Side-chain replacements in a minibinder against a Trm112 family protein

A surface that mixes hydrophobic side chains, charged groups and exposed loop backbone poses a chemical problem: a binder must displace water from it without leaving polar groups unpaired. The site studied here, on a Trm112 family protein from Micrococcales, was such a surface. All structures and binding outcomes below were computed, and none was measured experimentally.

The target sequence was: MSDDTTPGTPGPVTLDPWVREALRCPVTGATLVDGTAPDGSPELRSTDPEHPLAYPVRDGIPVLLEADARVLVQAP

The starting binder, a helical protein of 79 residues, was: SRHEVRNLRINFRYVRGSPRLIRNLIRTIRIIIRYFRRRSGAAAYDELLERADEIAEMPAEVQEEEIEELLDELDEAVA

The predicted pose of the binder on its target:
């Protein structure tokens, strides 16, 4: 009988490579790369050096809005 | 620019088939509509927000089709 049922199979993950490769920074159109926020949560980071922004991934969905971005040049 | 809606379409393709993630996407769509309303003030965004709220209350099997239409309308509004 079915023995490979995985309890708690996670839903779609916003970090899948094809999603990340297709998404674009809303400010500049730059590509995005994986990152980790200071609280350990996932984020997507713009690769445009003139707009070094990180966008949160909330509840599995990237929130790609400038108003929600964290400025990376203000590193710790 | 139109990257915000393009990104939503990509997220929609990703979350299809998951009712939980579909609801999370609807919440994100509302955030983005409010963002554009704040920036432009156009009456079209008020109507889009009401539609998103209606879609959020619909049965899961209907939401996916309605989200596709909502994104088409949002795309037109931000163009």
């Amino acid at each position: 009988m079915s023995d490979d049922t995985t309890p708690g199979t996670p839903g779609p993950v916003t970090l899948d490579p094809w999603v990340r490769e297709a998404l674009r920074c809303p400010v500049t159109g730059a590509t995005l790369v994986d990152g980790t926020a200071p609280d350990g949560s996932p984020e997507l980071r713009s690769t445009d050096p003139e707009h070094p922004l990180a966008y949160p991934v909330r509840d599995g969905i990237p929130v790609l809005l400038e108003a929600d971005a964290r400025v990376l040049v203000q590193a710790p | 620019s139109r990257h915000e809606v393009r990104n939503l379409r990509i997220n929609f393709r990703y979350v299809r088939g998951s009712p939980r993630l579909i609801r999370n996407l609807i919440r994100t769509i509302r955030i983005i509509i409010r963002y554009f309303r704040r920036r432009s003030g156009a009456a079209a965004y008020d109507e889009l927000l009401e539609r998103a709220d209606e879609i959020a209350e619909m049965p899961a099997e209907v939401q996916e089709e309605e989200i596709e239409e909502l994104l088409d309308e949002l795309d037109e509004a931000v163009a």

Each design was made from, and compared with, the best sequence up to that point, called the parent sequence.

The first design carried N11L in helix 1 of the binder, where the asparagine had rested against target P62. The model indicated that N11L greatly strengthened the interface. The leucine kept the contact with P62 and also reached target L23, probably because a nonpolar side chain suited these hydrophobic neighbours better than an amide did. This design became the parent sequence.

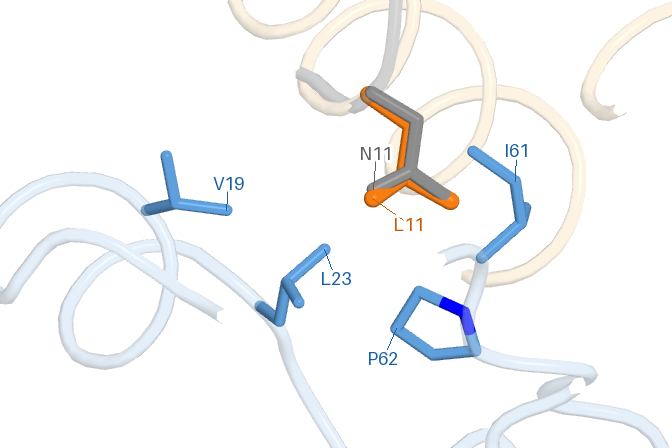
N11L is shown with target V19, L23, I61 and P62, with the old side chain in gray, the new one in orange and target residues in blue. Each close-up shows one of several predicted models, with close polar atoms joined by dashes; the text follows the consensus of the predictions, so the two can differ.

N7D was combined with L25Q. Binder N7 had lain against target L23 and L64 and hydrogen-bonded to the backbone of R24, while L25, in binder helix 2, had touched target I61. With both applied, predicted binding was reduced, and the parent was kept. The binder adopted a different pose, with Q25 lacking a stable contact and D7 beside target V19 and the like-charged D16. Loss of the amide's hydrogen-bond donor may have contributed, although neither replacement was tested alone.

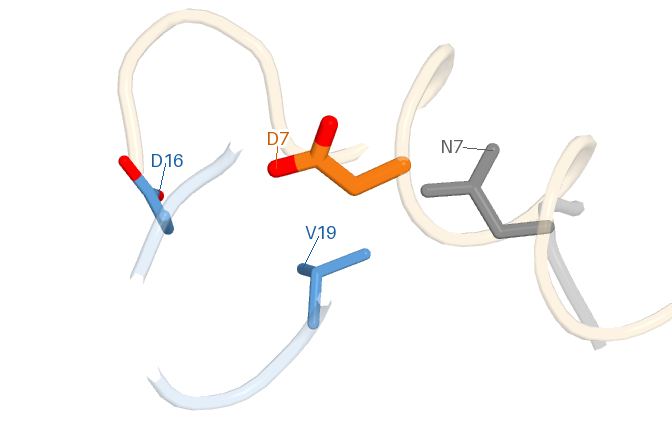
N7D is shown with target D16 and V19, the old binder laid onto the new pose.

R6H replaced a helix 1 arginine that hydrogen-bonded to the backbone of target A22 and sat near the positive charge of target R24. The variant's predicted affinity was maintained, and the parent stood. Histidine preserved the backbone bond without the close pairing of like charges, suggesting that this repulsion had cost little.

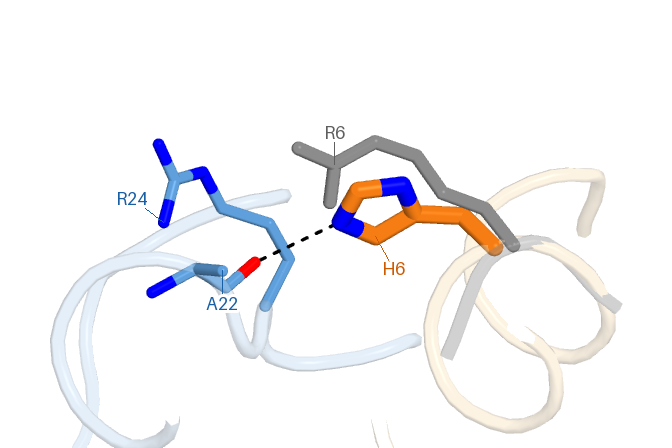
R6H is shown with target A22 and R24.

N24R and T28L were made together in helix 2. Both original residues had touched target I61, and N24 had also contacted target D59 and hydrogen-bonded to its backbone. With the pair in place, the modelled binder fell far short of the parent sequence. Binder R24 traded the backbone bond for a salt bridge with D59, and L28 moved to target V63. Contacts with target W18 and A67 disappeared while others formed, so the larger side chains may have shifted the binder's seating.

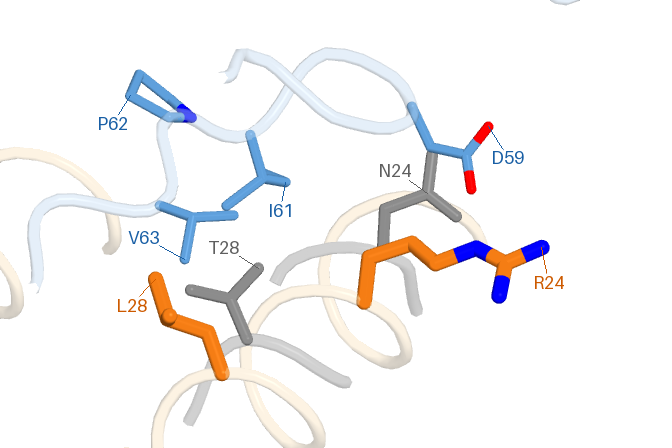
N24R and T28L are shown with target D59, I61, P62 and V63.

L21G removed a helix 2 side chain that only grazed target D59, G60 and I61. Variant and parent were predicted to bind about equally, and the parent was retained. The glycine remained marginally near I61, and binder L25 lost its contact with that residue. The leucine at position 21 apparently contributed little.

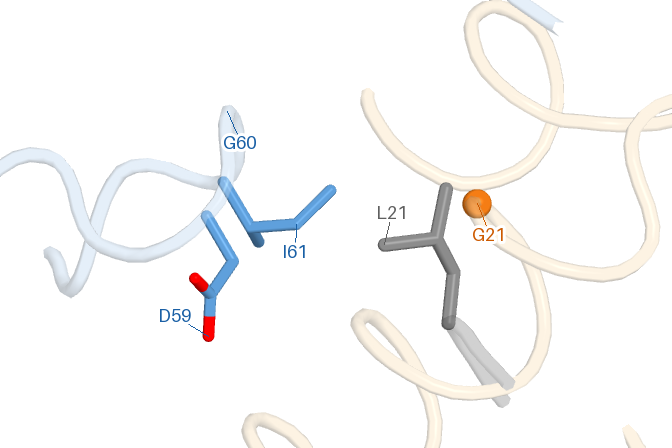
L21G is shown with target D59, G60 and I61.

N7Y put an aromatic ring in place of the asparagine that met target L23, L64 and the backbone of R24. According to the model, it severely weakened the interface. No reliable pose emerged, so new contacts could not be assigned. Tyrosine was plausibly too large for the site and unable to reproduce the amide's backbone bond.

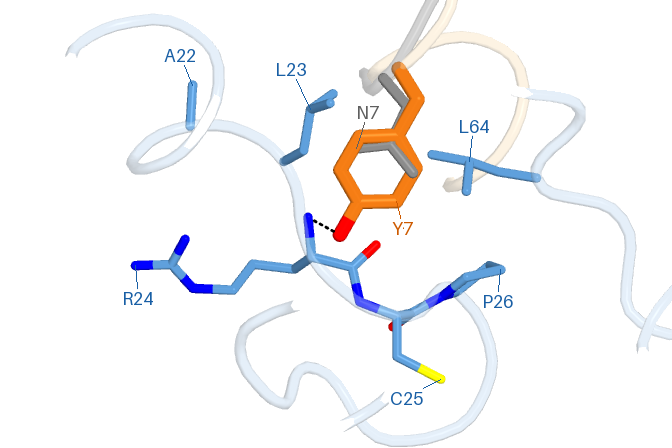
N7Y is shown with target A22, L23, R24, C25, P26 and L64.

D75E lengthened an acidic side chain in helix 4 that had no persistent contact with the target. With D75E applied, binding was expected to be maintained, and the replacement was not carried forward. The glutamate likewise stayed off the interface, as suited a neutral result, although binder L25 again lost contact with target I61.

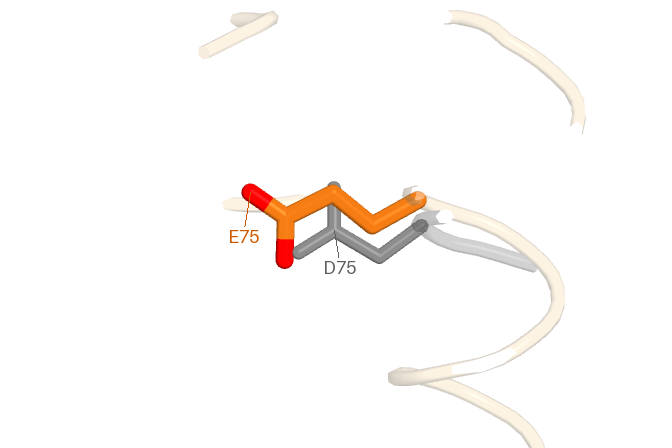
D75E is shown with no target residue close enough to be drawn.

E4R and I32R placed arginines in helices 1 and 2, where E4 had touched target P26 and I32 had touched target L65. The variant's computed affinity decreased sharply. R4 formed a salt bridge with target E66 and R32 lay against target L64 and L65, but contacts from other binder residues to target D59, I61 and A67 were lost. Accommodating the long side chains may have disturbed helix 2, though the effect could not be assigned to either.

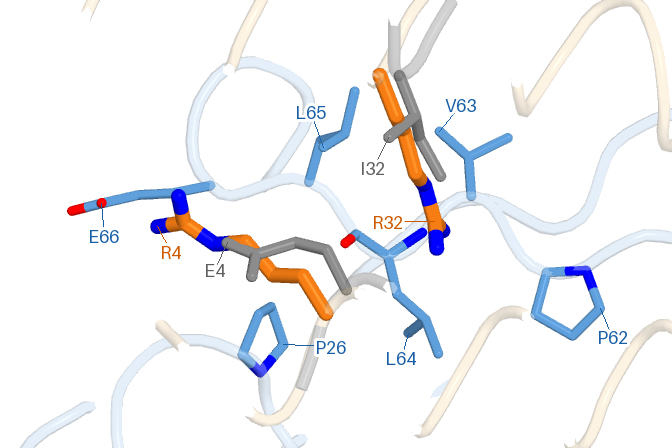
I32R and E4R are shown with target P26, P62, V63, L64, L65 and E66.

R6D reversed the charge of the binder residue that bonded to the backbone of target A22 and lay near target R24. With R6D in place, the binder was predicted to match the parent sequence, which was kept. The aspartate made no lasting target contact. Together with R6H, this suggested that neither the charge nor the hydrogen bond at position 6 mattered much.

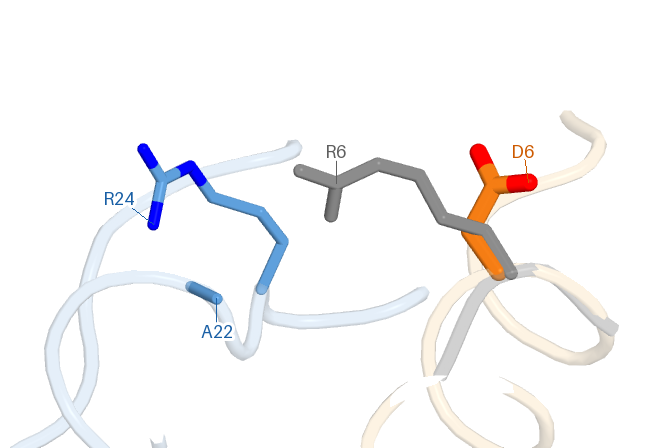
R6D is shown with target A22 and R24.

I10M and L11K altered neighbours in helix 1, of which I10 had contacted target A22 and L23, and L11 target L23 and P62. Against the parent sequence, the variant was predicted to bind far more weakly, and it could not be placed on the target with confidence. Burying a lysine charge among hydrophobic residues was a likely cause, but the methionine may have shared in the loss.

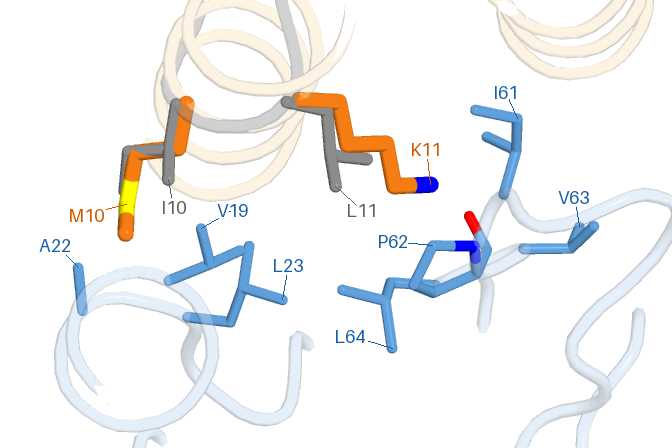
L11K and I10M, laid onto the earlier design's pose, are shown with target V19, A22, L23, I61, P62, V63 and L64.

I31R and I32T replaced adjacent isoleucines in helix 2. I31 had only brushed target L65 and D68, whereas I32 had rested on L65. In the model, the pair strengthened the interface, and this design became the parent sequence. R31 formed a salt bridge with D68 despite the nearby positive charge of target R58, and T32 still touched L65. Binder S1 also gained a hydrogen bond to the backbone of target P26, and binder R13 reached target W18. The salt bridge was a plausible source of the gain, although it was not isolated.

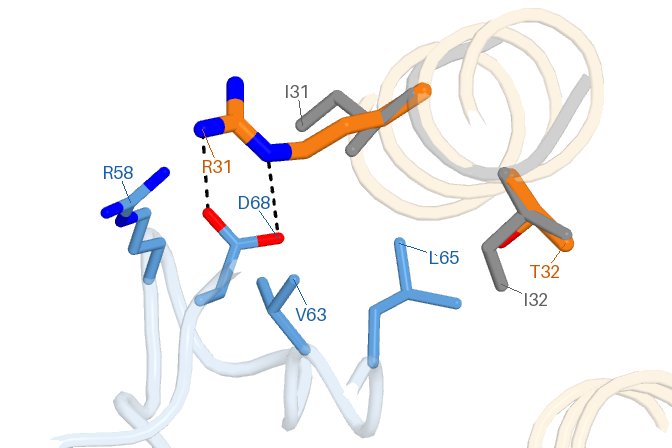
I31R and I32T are shown with target R58, V63, L65 and D68.

T32N exchanged the new threonine, which lay against target L65, for an amide. With T32N applied, modelled binding was essentially unchanged, and threonine was retained. The asparagine still touched L65, while helix 1 lost contacts with target R24 and D16. Position 32 thus seemed to accept either small polar side chain.

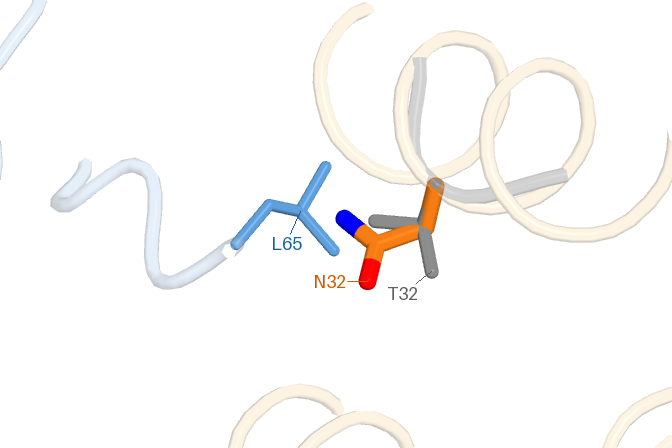
T32N is shown with target L65.

R13E reversed the charge of a helix 1 residue that leaned on target W18. The variant's expected affinity was maintained, and the parent stayed as it was. The glutamate scarcely reached W18, and both the backbone bond from binder S1 and the contact between binder Y14 and target D16 were lost. These interactions were therefore probably peripheral.

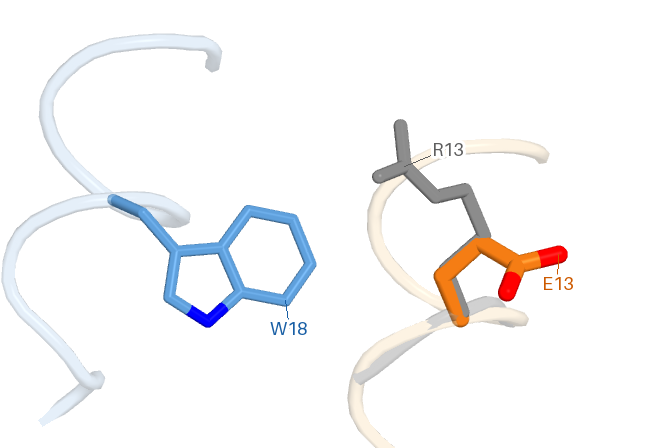
R13E is shown with target W18.

N7F placed a wholly nonpolar ring where the asparagine touched target L23 and L64 and bonded to the backbone of R24. With N7F in place, the binder was predicted to underperform the parent sequence by a wide margin. Phenylalanine contacted target L23, R24, P26 and L64, but the backbone bond was gone, and binder S1 and H3 lost interactions with the same loop. As with tyrosine, a bulky ring seemed a poor substitute for a small hydrogen-bonding amide.

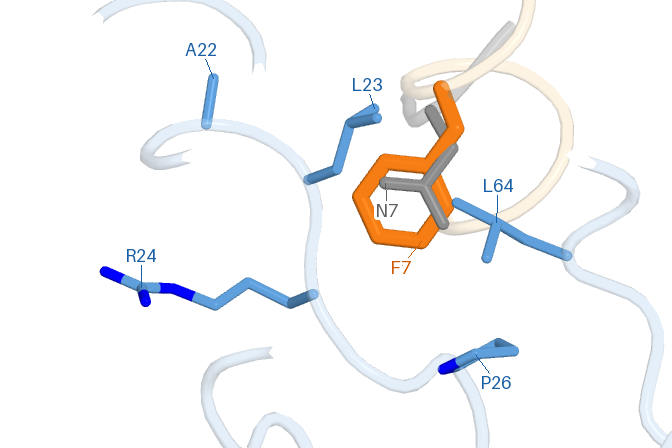
N7F is shown with target A22, L23, R24, P26 and L64.

V15A in helix 1 was paired with Y35I in helix 2. The valine had made only a glancing contact with target I61, while the tyrosine had spanned target L65 and A67. Relative to the parent sequence, the variant was computed to bind more weakly. A15 still grazed I61, I35 reached only L65, and contacts elsewhere were rearranged. The shorter reach of isoleucine may have mattered, but an effect of the alanine could not be excluded.

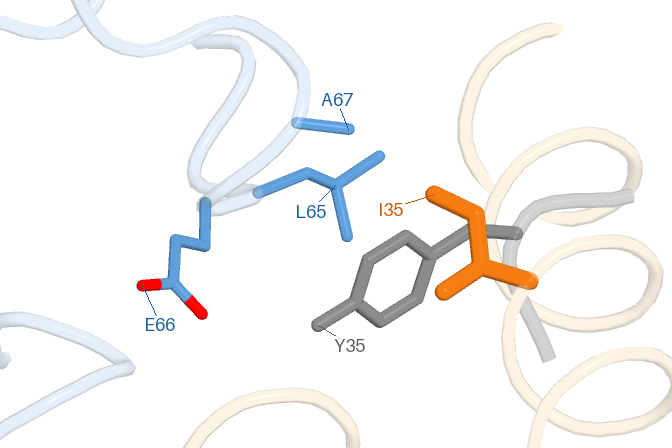
Y35I is shown with target L65, E66 and A67.

Y14R replaced a helix 1 tyrosine that lay against target L15, D16, W18 and V19. The model indicated that Y14R strengthened the interface, and it was carried forward into the parent sequence. The arginine kept D16, W18 and V19, exchanged L15 for target V13, and formed a salt bridge with D16. Its aliphatic stem probably preserved the packing while its charged tip complemented the acid.

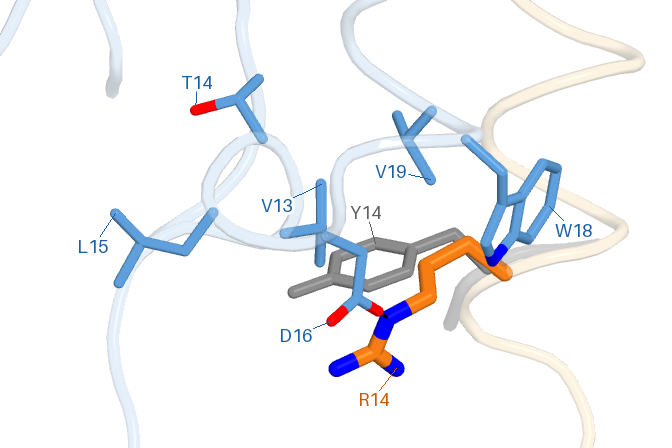
Y14R is shown with target V13, T14, L15, D16, W18 and V19.

H3N was combined with Y35H. H3, in helix 1, had touched target R24, P26 and G29, and Y35 had covered target L65 and A67. With both applied, predicted binding was greatly reduced. N3 retained only P26, and binder S1 lost its backbone bond, whereas H35 kept the tyrosine's partners and added a hydrogen bond to target D68. The contacts hinted at a looser hold at the start of helix 1, but the two replacements were not separated.

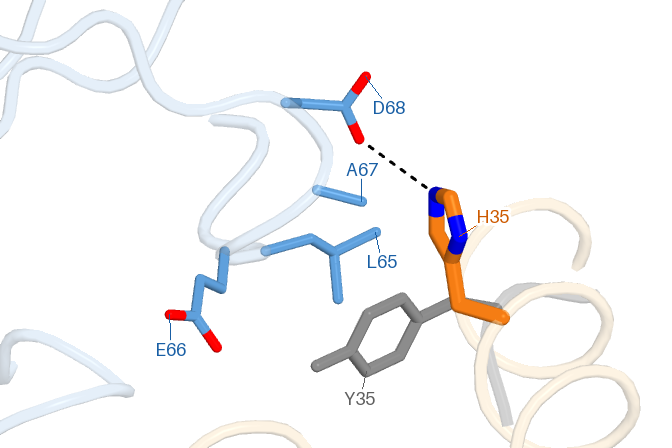
Y35H is shown with target L65, E66, A67 and D68.

The best design overall carried N11L, Y14R, I31R and I32T. Its interface was modelled with confidence, and it was predicted to bind far better than the starting binder. Its sequence was: SRHEVRNLRILFRRVRGSPRLIRNLIRTIRRTIRYFRRRSGAAAYDELLERADEIAEMPAEVQEEEIEELLDELDEAVA

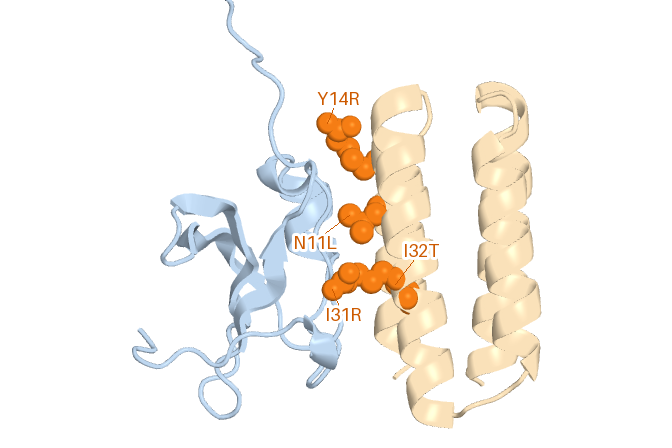
The whole final complex is shown with the target in pale blue, the binder in pale orange and the side chains that differ from the start as orange spheres.

On helix 1, the predictions favored a small amide at position 7, bonded to the backbone of target R24, and leucine at position 11 against target L23 and P62, with I10 alongside. They also favored arginine at position 14, where it could both pack and pair with target D16. Single replacements supported the preferences at 7, 11 and 14. Evidence from paired replacements was less direct, but favored R31 opposite target D68 with a small residue at 32, and the retention of H3 by target P26, N24 and T28 by target D59 and I61, and Y35 over target L65 and A67. Binder positions 6, 13, 21 and 75 tolerated the replacements tried.

The predictions disfavored aromatic rings at position 7, as well as the pairs that put a charge at 7 or 11. A new salt bridge was not sufficient either, since the designs with arginine at binder position 4 or 24 formed one and were still expected to bind far more weakly. Added charge was favored where it met a target acid while leaving the hydrophobic packing and backbone hydrogen bonds in place.